# Mutating a minibinder against a flavodoxin domain-containing protein

Target, a flavodoxin domain-containing protein: MSVLVTYATCHGSTRSIAERIATRLAECGLRVDLLDVADAAHVERYDAVVAGSAIHNGDWLPDGAEFLHRHALLLATRPLWLFSVGMAPAGRGRRGRWFAAHTRVPHAVDADAELLNMRDLHSFAGVLEPAHITPRIRPFMWLFGGRFGDFRNWPEVDAWADGIGEALAAERVPQRPHPGRAAS

Starting binder: SEDEEALAEALRFREEVFEDVTGDGVYTFRPEFEDDDGNTIELQLDVDAERDEDGNLVPDFDIFLYF

Predicted structure:
Amino acid sequence: MSVLVTYATCHGSTRSIAERIATRLAECGLRVDLLDVADAAHVERYDAVVAGSAIHNGDWLPDGAEFLHRHALLLATRPLWLFSVGMAPAGRGRRGRWFAAHTRVPHAVDADAELLNMRDLHSFAGVLEPAHITPRIRPFMWLFGGRFGDFRNWPEVDAWADGIGEALAAERVPQRPHPGRAAS
Amino acid sequence: SEDEEALAEALRFREEVFEDVTGDGVYTFRPEFEDDDGNTIELQLDVDAERDEDGNLVPDFDIFLYF
């Protein structure tokens, strides 16, 4: 069984998460290709697809959105998992509150949601650096306890990827009974 | 002066938020900022209140950035 892991990235966090997912799926015994969406020309060659994008303007990057739209009919016929990268939990309130990014469905996903028949959509936190934001946001970060740093949750990424591998293993092999040879 | 205006805006918002945290809930504010390339960055600020050891009401902030 062959799996395409493909991604659209701006800052590298999305690539690193896609790399980790591809590695975990390969450890499950799957044949995995990891490609930027710009290089994913022959999607029809894969039995399953995992696709993700960084978030800009509350949505997937244009290249990621176009990948979904261009291949929507094909992706409707394949097991499909989607992920987003870009929500950064910059705060550290006393209650440790967390808002999962999956409370917002990217328009790129929602636009074809009825056709895509995706198995799951997951949001991962990425890396937040000062260069990622306009200077006007920095006083808010300082005053309200925002933090820059690496917010990637590798156990979360691994658990999600392992779940994909398990689902694909369950679909991969209906076992036909072997006709026994007659004992002679 | 744009840096001064941004700081003044953040300070004014902080005062508005502190006035609201005397209530019974989480106050959520979602200002949007535009970068030089026209991309929108949404800040989500959730504010709740807890009492410290002295019984004073202290705001508890969670801040998220959406690109």
């Amino acid at each position: 069984m062959s799996v395409l892991v493909t991604y659209a990235t701006c800052h590298g966090s999305t690539r690193s998460i896609a790399e980790r997912i591809a590695t975990r799926l390969a450890e499950c015994g799957l044949r995995v290709d990891l490609l930027d969406v710009a290089d994913a020309a022959h999607v029809e060659r894969y039995d399953a697809v995992v696709a993700g994008s960084a978030i800009h303007n509350g949505d997937w990057l244009p290249d990621g959105a176009e990948f979904l739209h261009r291949h929507a009919l094909l992706l409707a016929t394949r097991p499909l998992w989607l992920f987003s990268v870009g929500m950064a939990p910059a705060g550290r309130g006393r209650r440790g509150r967390w808002f999962a990014a999956h409370t917002r469905v990217p328009h790129a996903v929602d636009a074809d949601a009825e056709l895509l028949n995706m198995r799951d959509l997951h949001s991962f936190a990425g890396v937040l650096e000062p260069a990622h934001i306009t200077p006007r946001i920095r006083p808010f970060m300082w005053l309200f306890g925002g933090r820059f740093g690496d917010f990637r949750n590798w156990p979360e990424v691994d658990a999600w990827a392992d779940g994909i591998g398990e689902a694909l293993a369950a679909e991969r092999v209906p076992q036909r009974p072997h006709p026994g040879r007659a004992a002679s | 002066s744009e840096d001064e205006e941004a700081l003044a805006e953040a300070l004014r918002f902080r005062e508005e938020v502190f006035e609201d945290v005397t209530g019974d809930g989480v106050y959520t504010f979602r200002p949007e900022f535009e970068d030089d390339d026209g991309n929108t960055i949404e800040l989500q600020l959730d504010v709740d209140a807890e009492r410290d050891e002295d019984g004073n009401l202290v705001p508890d902030f969670d801040i998220f950035l959406y690109f």

Nothing here is measured: the structures and the effects on binding are all computed predictions.

## I63→L

For the binder's I63→L variant, we'd expect binding to be far weaker than for the starting design, our first reference. On binder strand 4, I63 forms backbone hydrogen bonds with target A90 and G91 and rests against A90 and M141. With leucine, the binder cannot be placed reliably. Both side chains are hydrophobic and equal in size, so shape probably matters here.

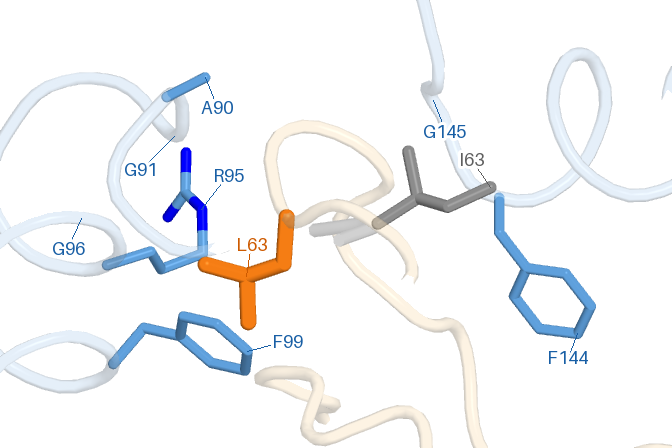
Binder mutation I63→L, with the old side chain gray, the new one orange, and target residues including A90, G91 and F144 blue. In every panel, a dashed line is a polar contact in that particular model; the description keeps to bonds found in a majority of the models.

## E9→F

The predicted verdict on E9→F is a severely impaired binder. E9, on the binder's helix, lies against target F140. An aromatic partner for that ring looks reasonable, yet the mutation leaves the binding mode uncertain. Perhaps a rigid ring cannot fit where flexible glutamate does.

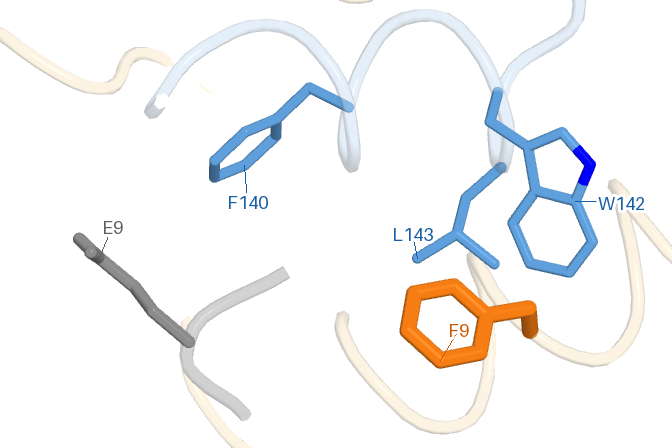
E9→F laid onto the reference pose, near target F140, W142 and L143.

## F61→M

The model suggests that F61→M leaves affinity far lower than the reference's. F61, on binder strand 4, meets target F144, whereas the methionine design yields no dependable complex. Methionine is also hydrophobic, but may be a poor substitute for a broad, flat ring.

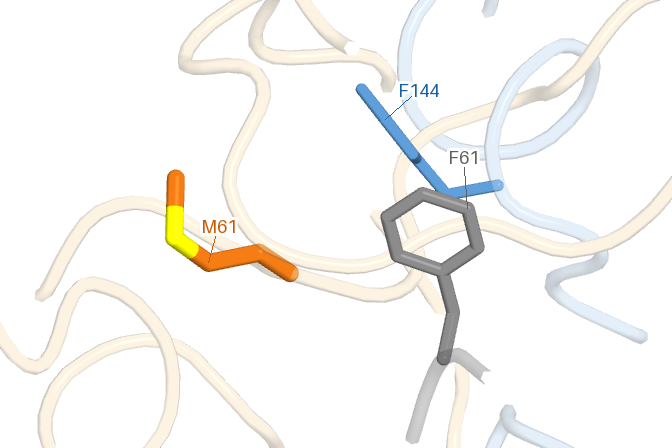
F61→M laid onto the reference pose, beside target F144.

## G38→W

For G38→W, we'd expect weaker binding than the reference's. G38, on binder strand 3, only grazes target N57, and with tryptophan the binder's position becomes doubtful. The bulky ring may crowd this spot, or the backbone may need glycine's flexibility.

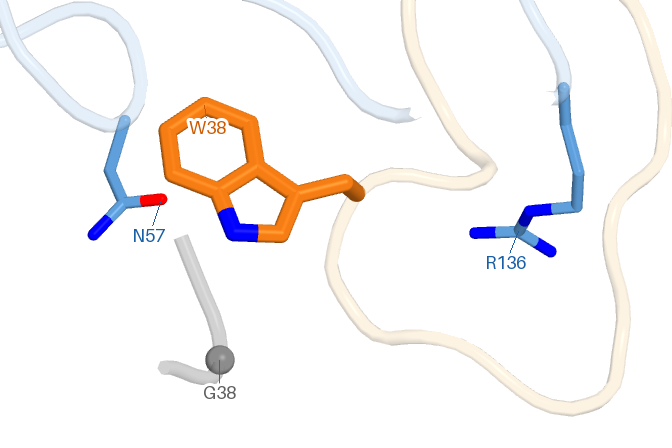
G38→W laid onto the reference pose, near target N57 and R136.

## Y66→F

The predicted verdict on Y66→F is a greatly improved binder. Y66, on binder strand 4, leans on target M87. Phenylalanine keeps that contact and adds target H102, while binder F67 gains a backbone hydrogen bond with target G86. Removing the polar hydroxyl plausibly lets the ring and the end of the strand settle more snugly. This design becomes the reference.

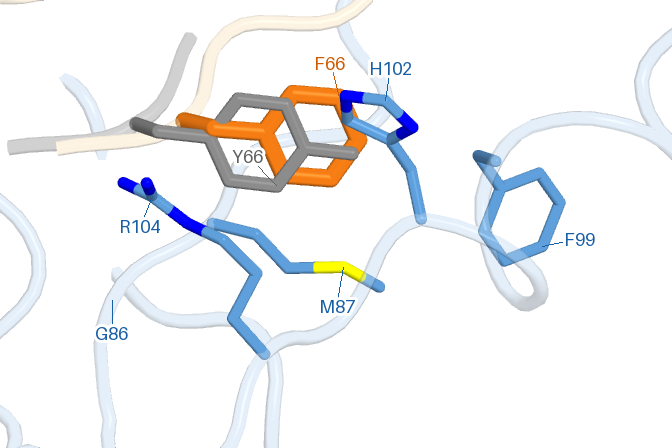
Y66→F among target G86, M87, F99, H102 and R104.

## D62→S

The model suggests that D62→S leaves affinity far below the new reference's. D62, on binder strand 4, lightly brushes the target loop at G91, R92, G93 and R95. Serine gives no trustworthy arrangement. Aspartate's negative charge may suit this arginine-rich loop even without close contact.

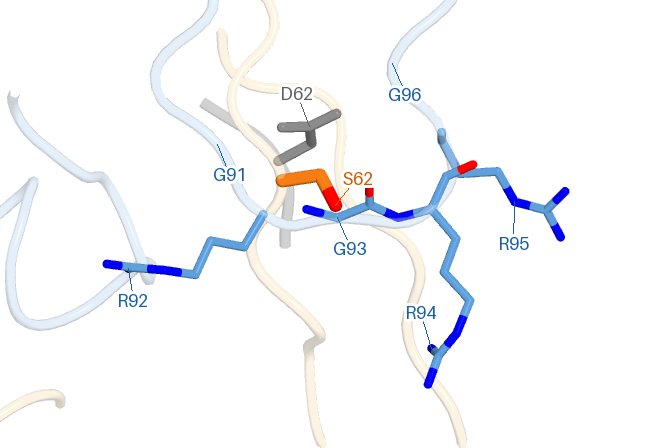
D62→S laid onto the reference pose, beside target residues G91 through G96.

## L45→H

For L45→H, we'd expect much weaker binding than the reference's. L45, on binder strand 3, sits against target F144, but with histidine the docking is unresolved. A polar ring is probably costly to bury in this hydrophobic patch.

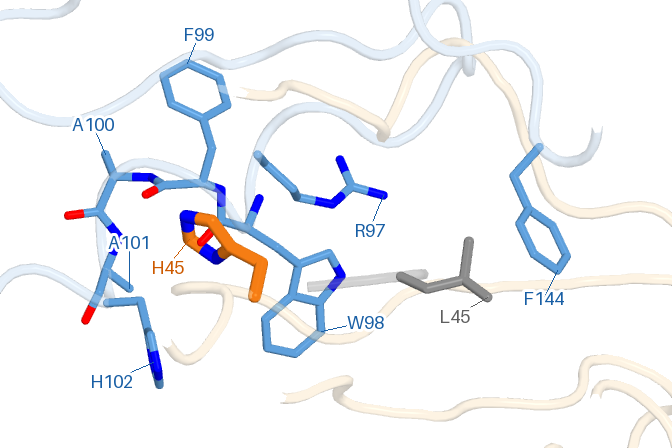
L45→H laid onto the reference pose, with target residues including W98, F99 and F144.

## V26→A

The predicted verdict on V26→A is an impaired binder. V26, on binder strand 1, has no consistent target contact, and alanine just reaches target F99. Target P139 trades binder A6 for L7, and binder I63 gains contact with target M141. These shifts do not clearly explain the decline.

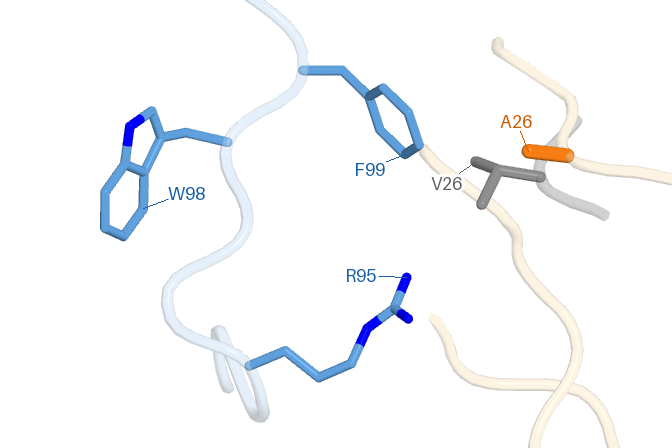
V26→A near target R95, W98 and F99.

## P59→L

The model suggests that P59→L leaves affinity higher than the reference's. Neither residue steadily contacts the target from this position on binder strand 4. Further along, however, binder D62 gains hydrogen bonds to the backbone of target R92 and G93, and binder I63 picks up target M141, although binder L43 loses target I137 and F140. Proline lacks a backbone NH and fits strands poorly, so replacing it may help this strand align. The reference now carries Y66→F + P59→L.

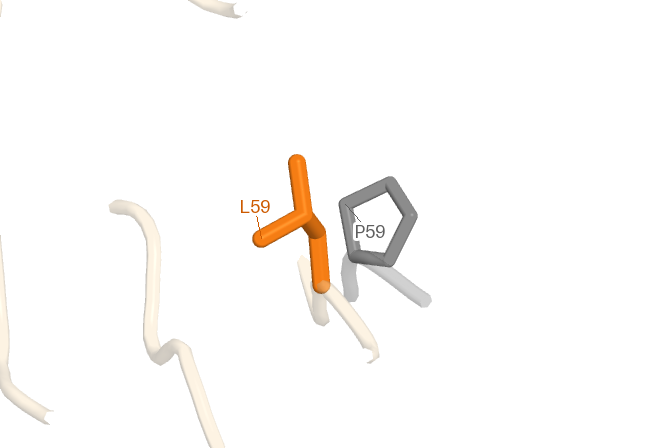
P59→L, with no target residue close enough to draw.

## E34→V

For E34→V, we'd expect binding about on par with the reference's. E34, on binder strand 2, has a backbone hydrogen bond to target R136, which valine only skims. Binder D48 and D60 gain contacts with target R95, while others lapse, including binder D62's bond to target R92. Gains and losses may cancel, and the reference keeps E34.

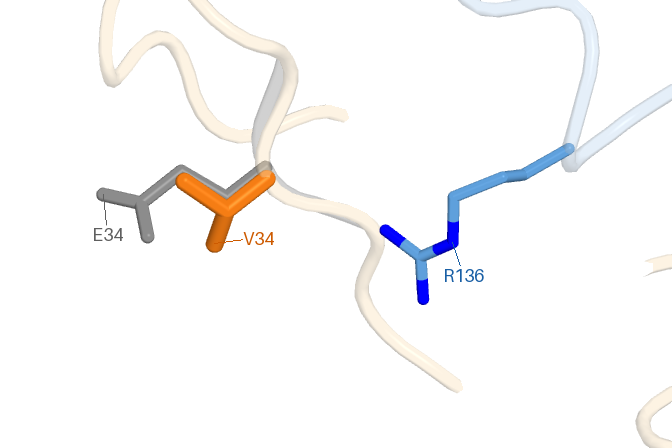
E34→V beside target R136.

## E4→A

The predicted verdict on E4→A is a strongly impaired binder. Neither side chain at this binder helix position makes lasting contact with the target. Binder D62 loses its bond to target R92 and binder F66 leaves target H102, while binder L43 and L65 gain hydrophobic contacts. Nothing at the mutated site explains so large an effect.

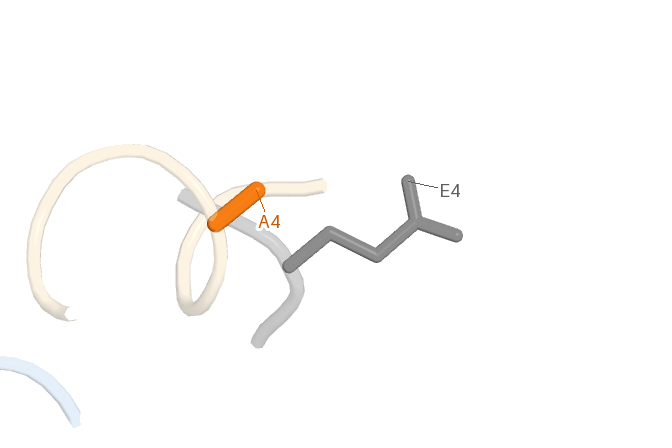
E4→A, with no target residue near enough to show.

## I63→Q

The model suggests that I63→Q leaves affinity far lower than the reference's. There, binder I63 pairs with the backbone of target A90 and G91 and nestles among A90, M141 and F144. Glutamine gives no reliable complex. Its polar amide probably suits this pocket poorly, and like leucine it lacks isoleucine's branch next to the backbone.

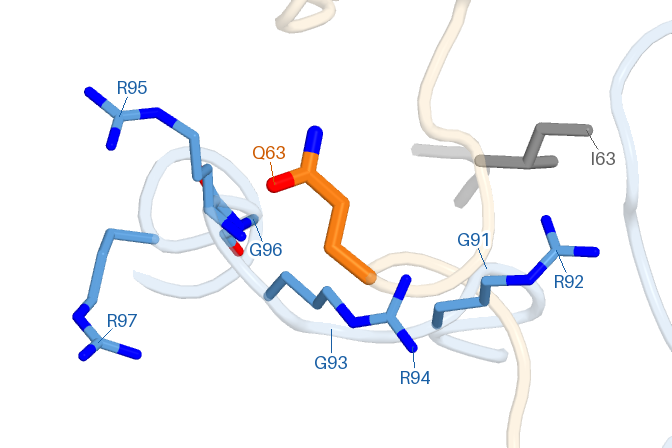
I63→Q laid onto the reference pose, with target residues G91 through R97.

## A10→H

For A10→H, we'd expect far weaker binding than the reference's. A10, on the binder's helix, tucks against target P139 and F140. With histidine, the binder's placement is uncertain. The helix probably approaches too closely here to accommodate a large, polar ring.

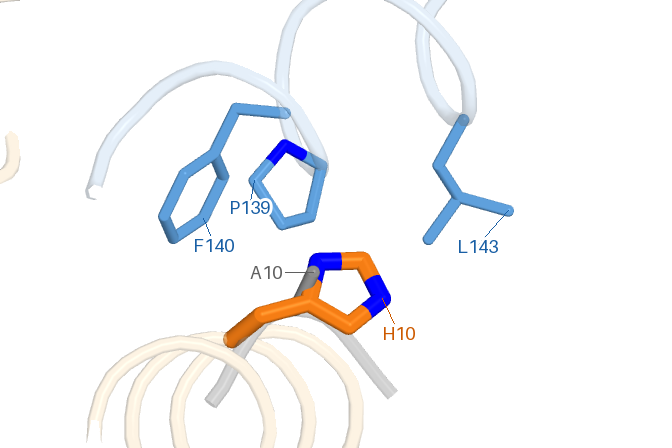
A10→H near target P139, F140 and L143.

## N39→R

The predicted verdict on N39→R is a severely impaired binder. N39, on binder strand 3, rests against target N57 and hydrogen bonds to it, whereas arginine makes only glancing contact. Binder D62 also loses its bonds to the target loop, and binder F66 loses target H102. New contacts at binder L43 and L65 do not compensate. A short, neutral amide seems the better partner for target N57.

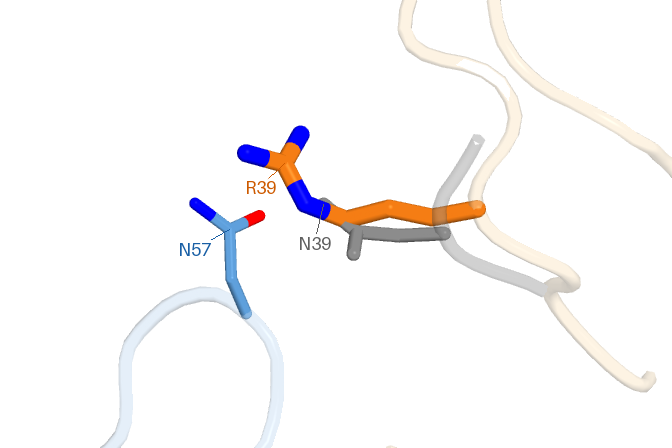
N39→R beside target N57, with the old binder laid onto the new pose.

## I63→M

The model suggests that I63→M leaves affinity far below the reference's. Methionine still reaches target M141 and F144, but the backbone pairing with target A90 and G91 disappears. So do binder F67's bond to target G86 and binder F66's contact with target H102, despite gains such as a salt bridge from binder E50 to target R94. Taken with leucine and glutamine, this suggests that isoleucine's strand-favoring branched shape holds the backbone in position.

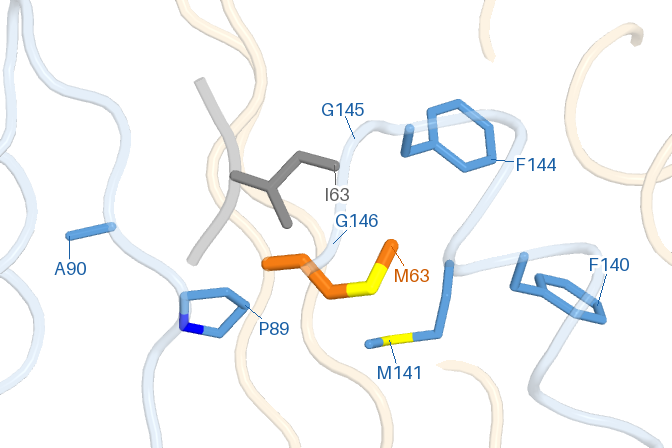
I63→M among target residues including A90, M141 and F144.

## V26→A with L59 present

For V26→A on the current reference, we'd expect weaker binding. Binder V26 now touches target W98. Alanine gives that up for a faint contact with target R95, and binder F66 loses target H102. Since alanine also fares worse when valine has no steady partner, valine may help by supporting the binder's own sheet.

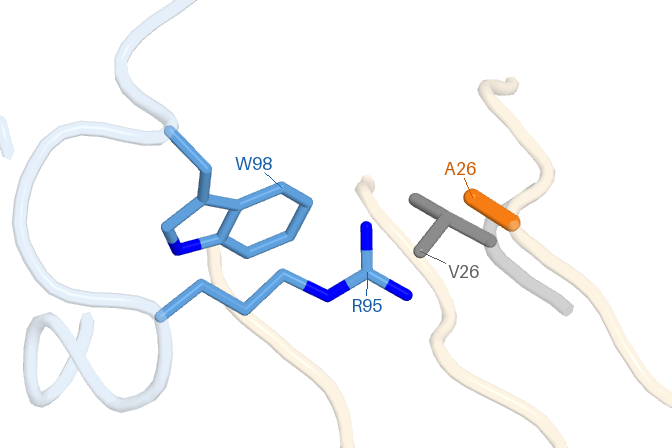
V26→A near target R95 and W98.

## E9→D

The predicted verdict on E9→D is a greatly impaired binder. In the reference, binder E9 forms a salt bridge with target R136 and lies along target F140. Aspartate keeps the charge, yet no convincing complex emerges. Together with the phenylalanine result, this points to a need for glutamate's flexible reach.

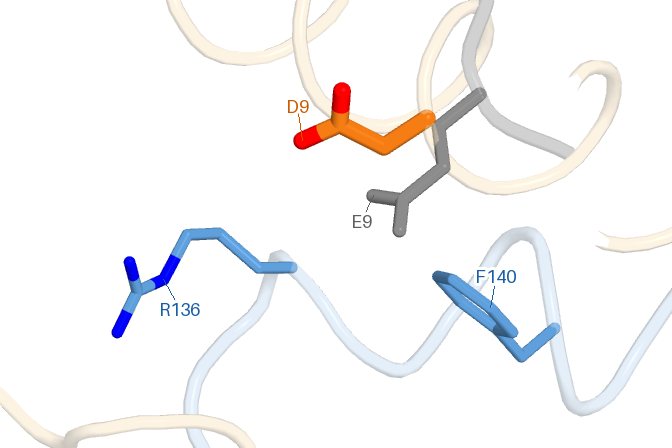
E9→D near target R136 and F140.

## Q44→L

The model suggests that Q44→L leaves affinity much lower than the reference's. Q44, on binder strand 3, sits at the fringe of target W98, F99 and H102. Leucine engages F99 more firmly, but binder I63 loses its backbone bond and packing with target A90, and binder I41 loses target I133. The new hydrophobic contact may draw the sheet out of alignment.

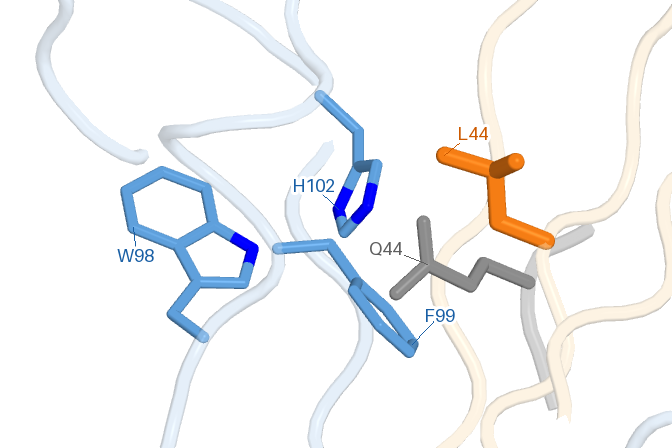
Q44→L near target W98, F99 and H102.

## Y66→F + P59→L

The best design overall carries these two mutations. It is predicted to bind far better than the starting design, and its interface is modelled with confidence.

Final binder: SEDEEALAEALRFREEVFEDVTGDGVYTFRPEFEDDDGNTIELQLDVDAERDEDGNLVLDFDIFLFF

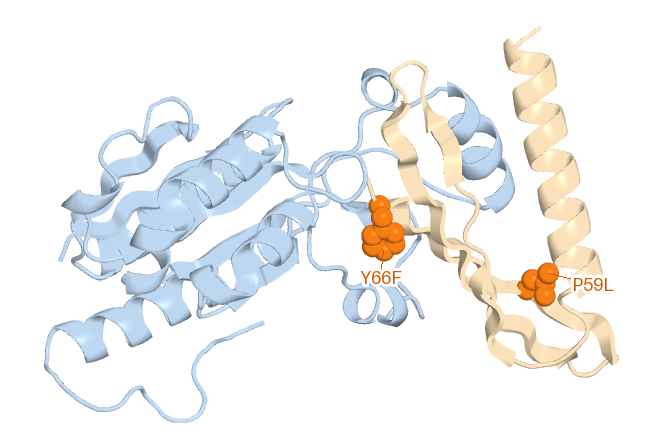
The whole final complex, with the target pale blue, the binder pale orange, and the side chains from Y66→F + P59→L as orange spheres.

## What this target wants from a binder

The predictions favor a binder whose I63, L65 and F67 pair with the target's backbone at G86, A88, A90 and G91. In this stretch of the binder, they prefer isoleucine at 63, phenylalanine over tyrosine at 66, aspartate at 62 beside the target's arginine-rich loop, and leucine over proline at 59.

They also favor close hydrophobic cover for target P139, F140 and F144, supplied by the binder's small A10, aliphatic L45 and aromatic F61. Binder F13 and F33 join this patch but are untested. Polar partners appear to need a particular reach: binder E9 for target R136, and binder N39 for target N57.

The predictions argue against bulky rings at binder positions 9, 10 and 38, polar replacements at 45 and 63, and leucine at 44. They also discourage trimming binder E4 or V26 to alanine, even though these residues make little or no contact with the target.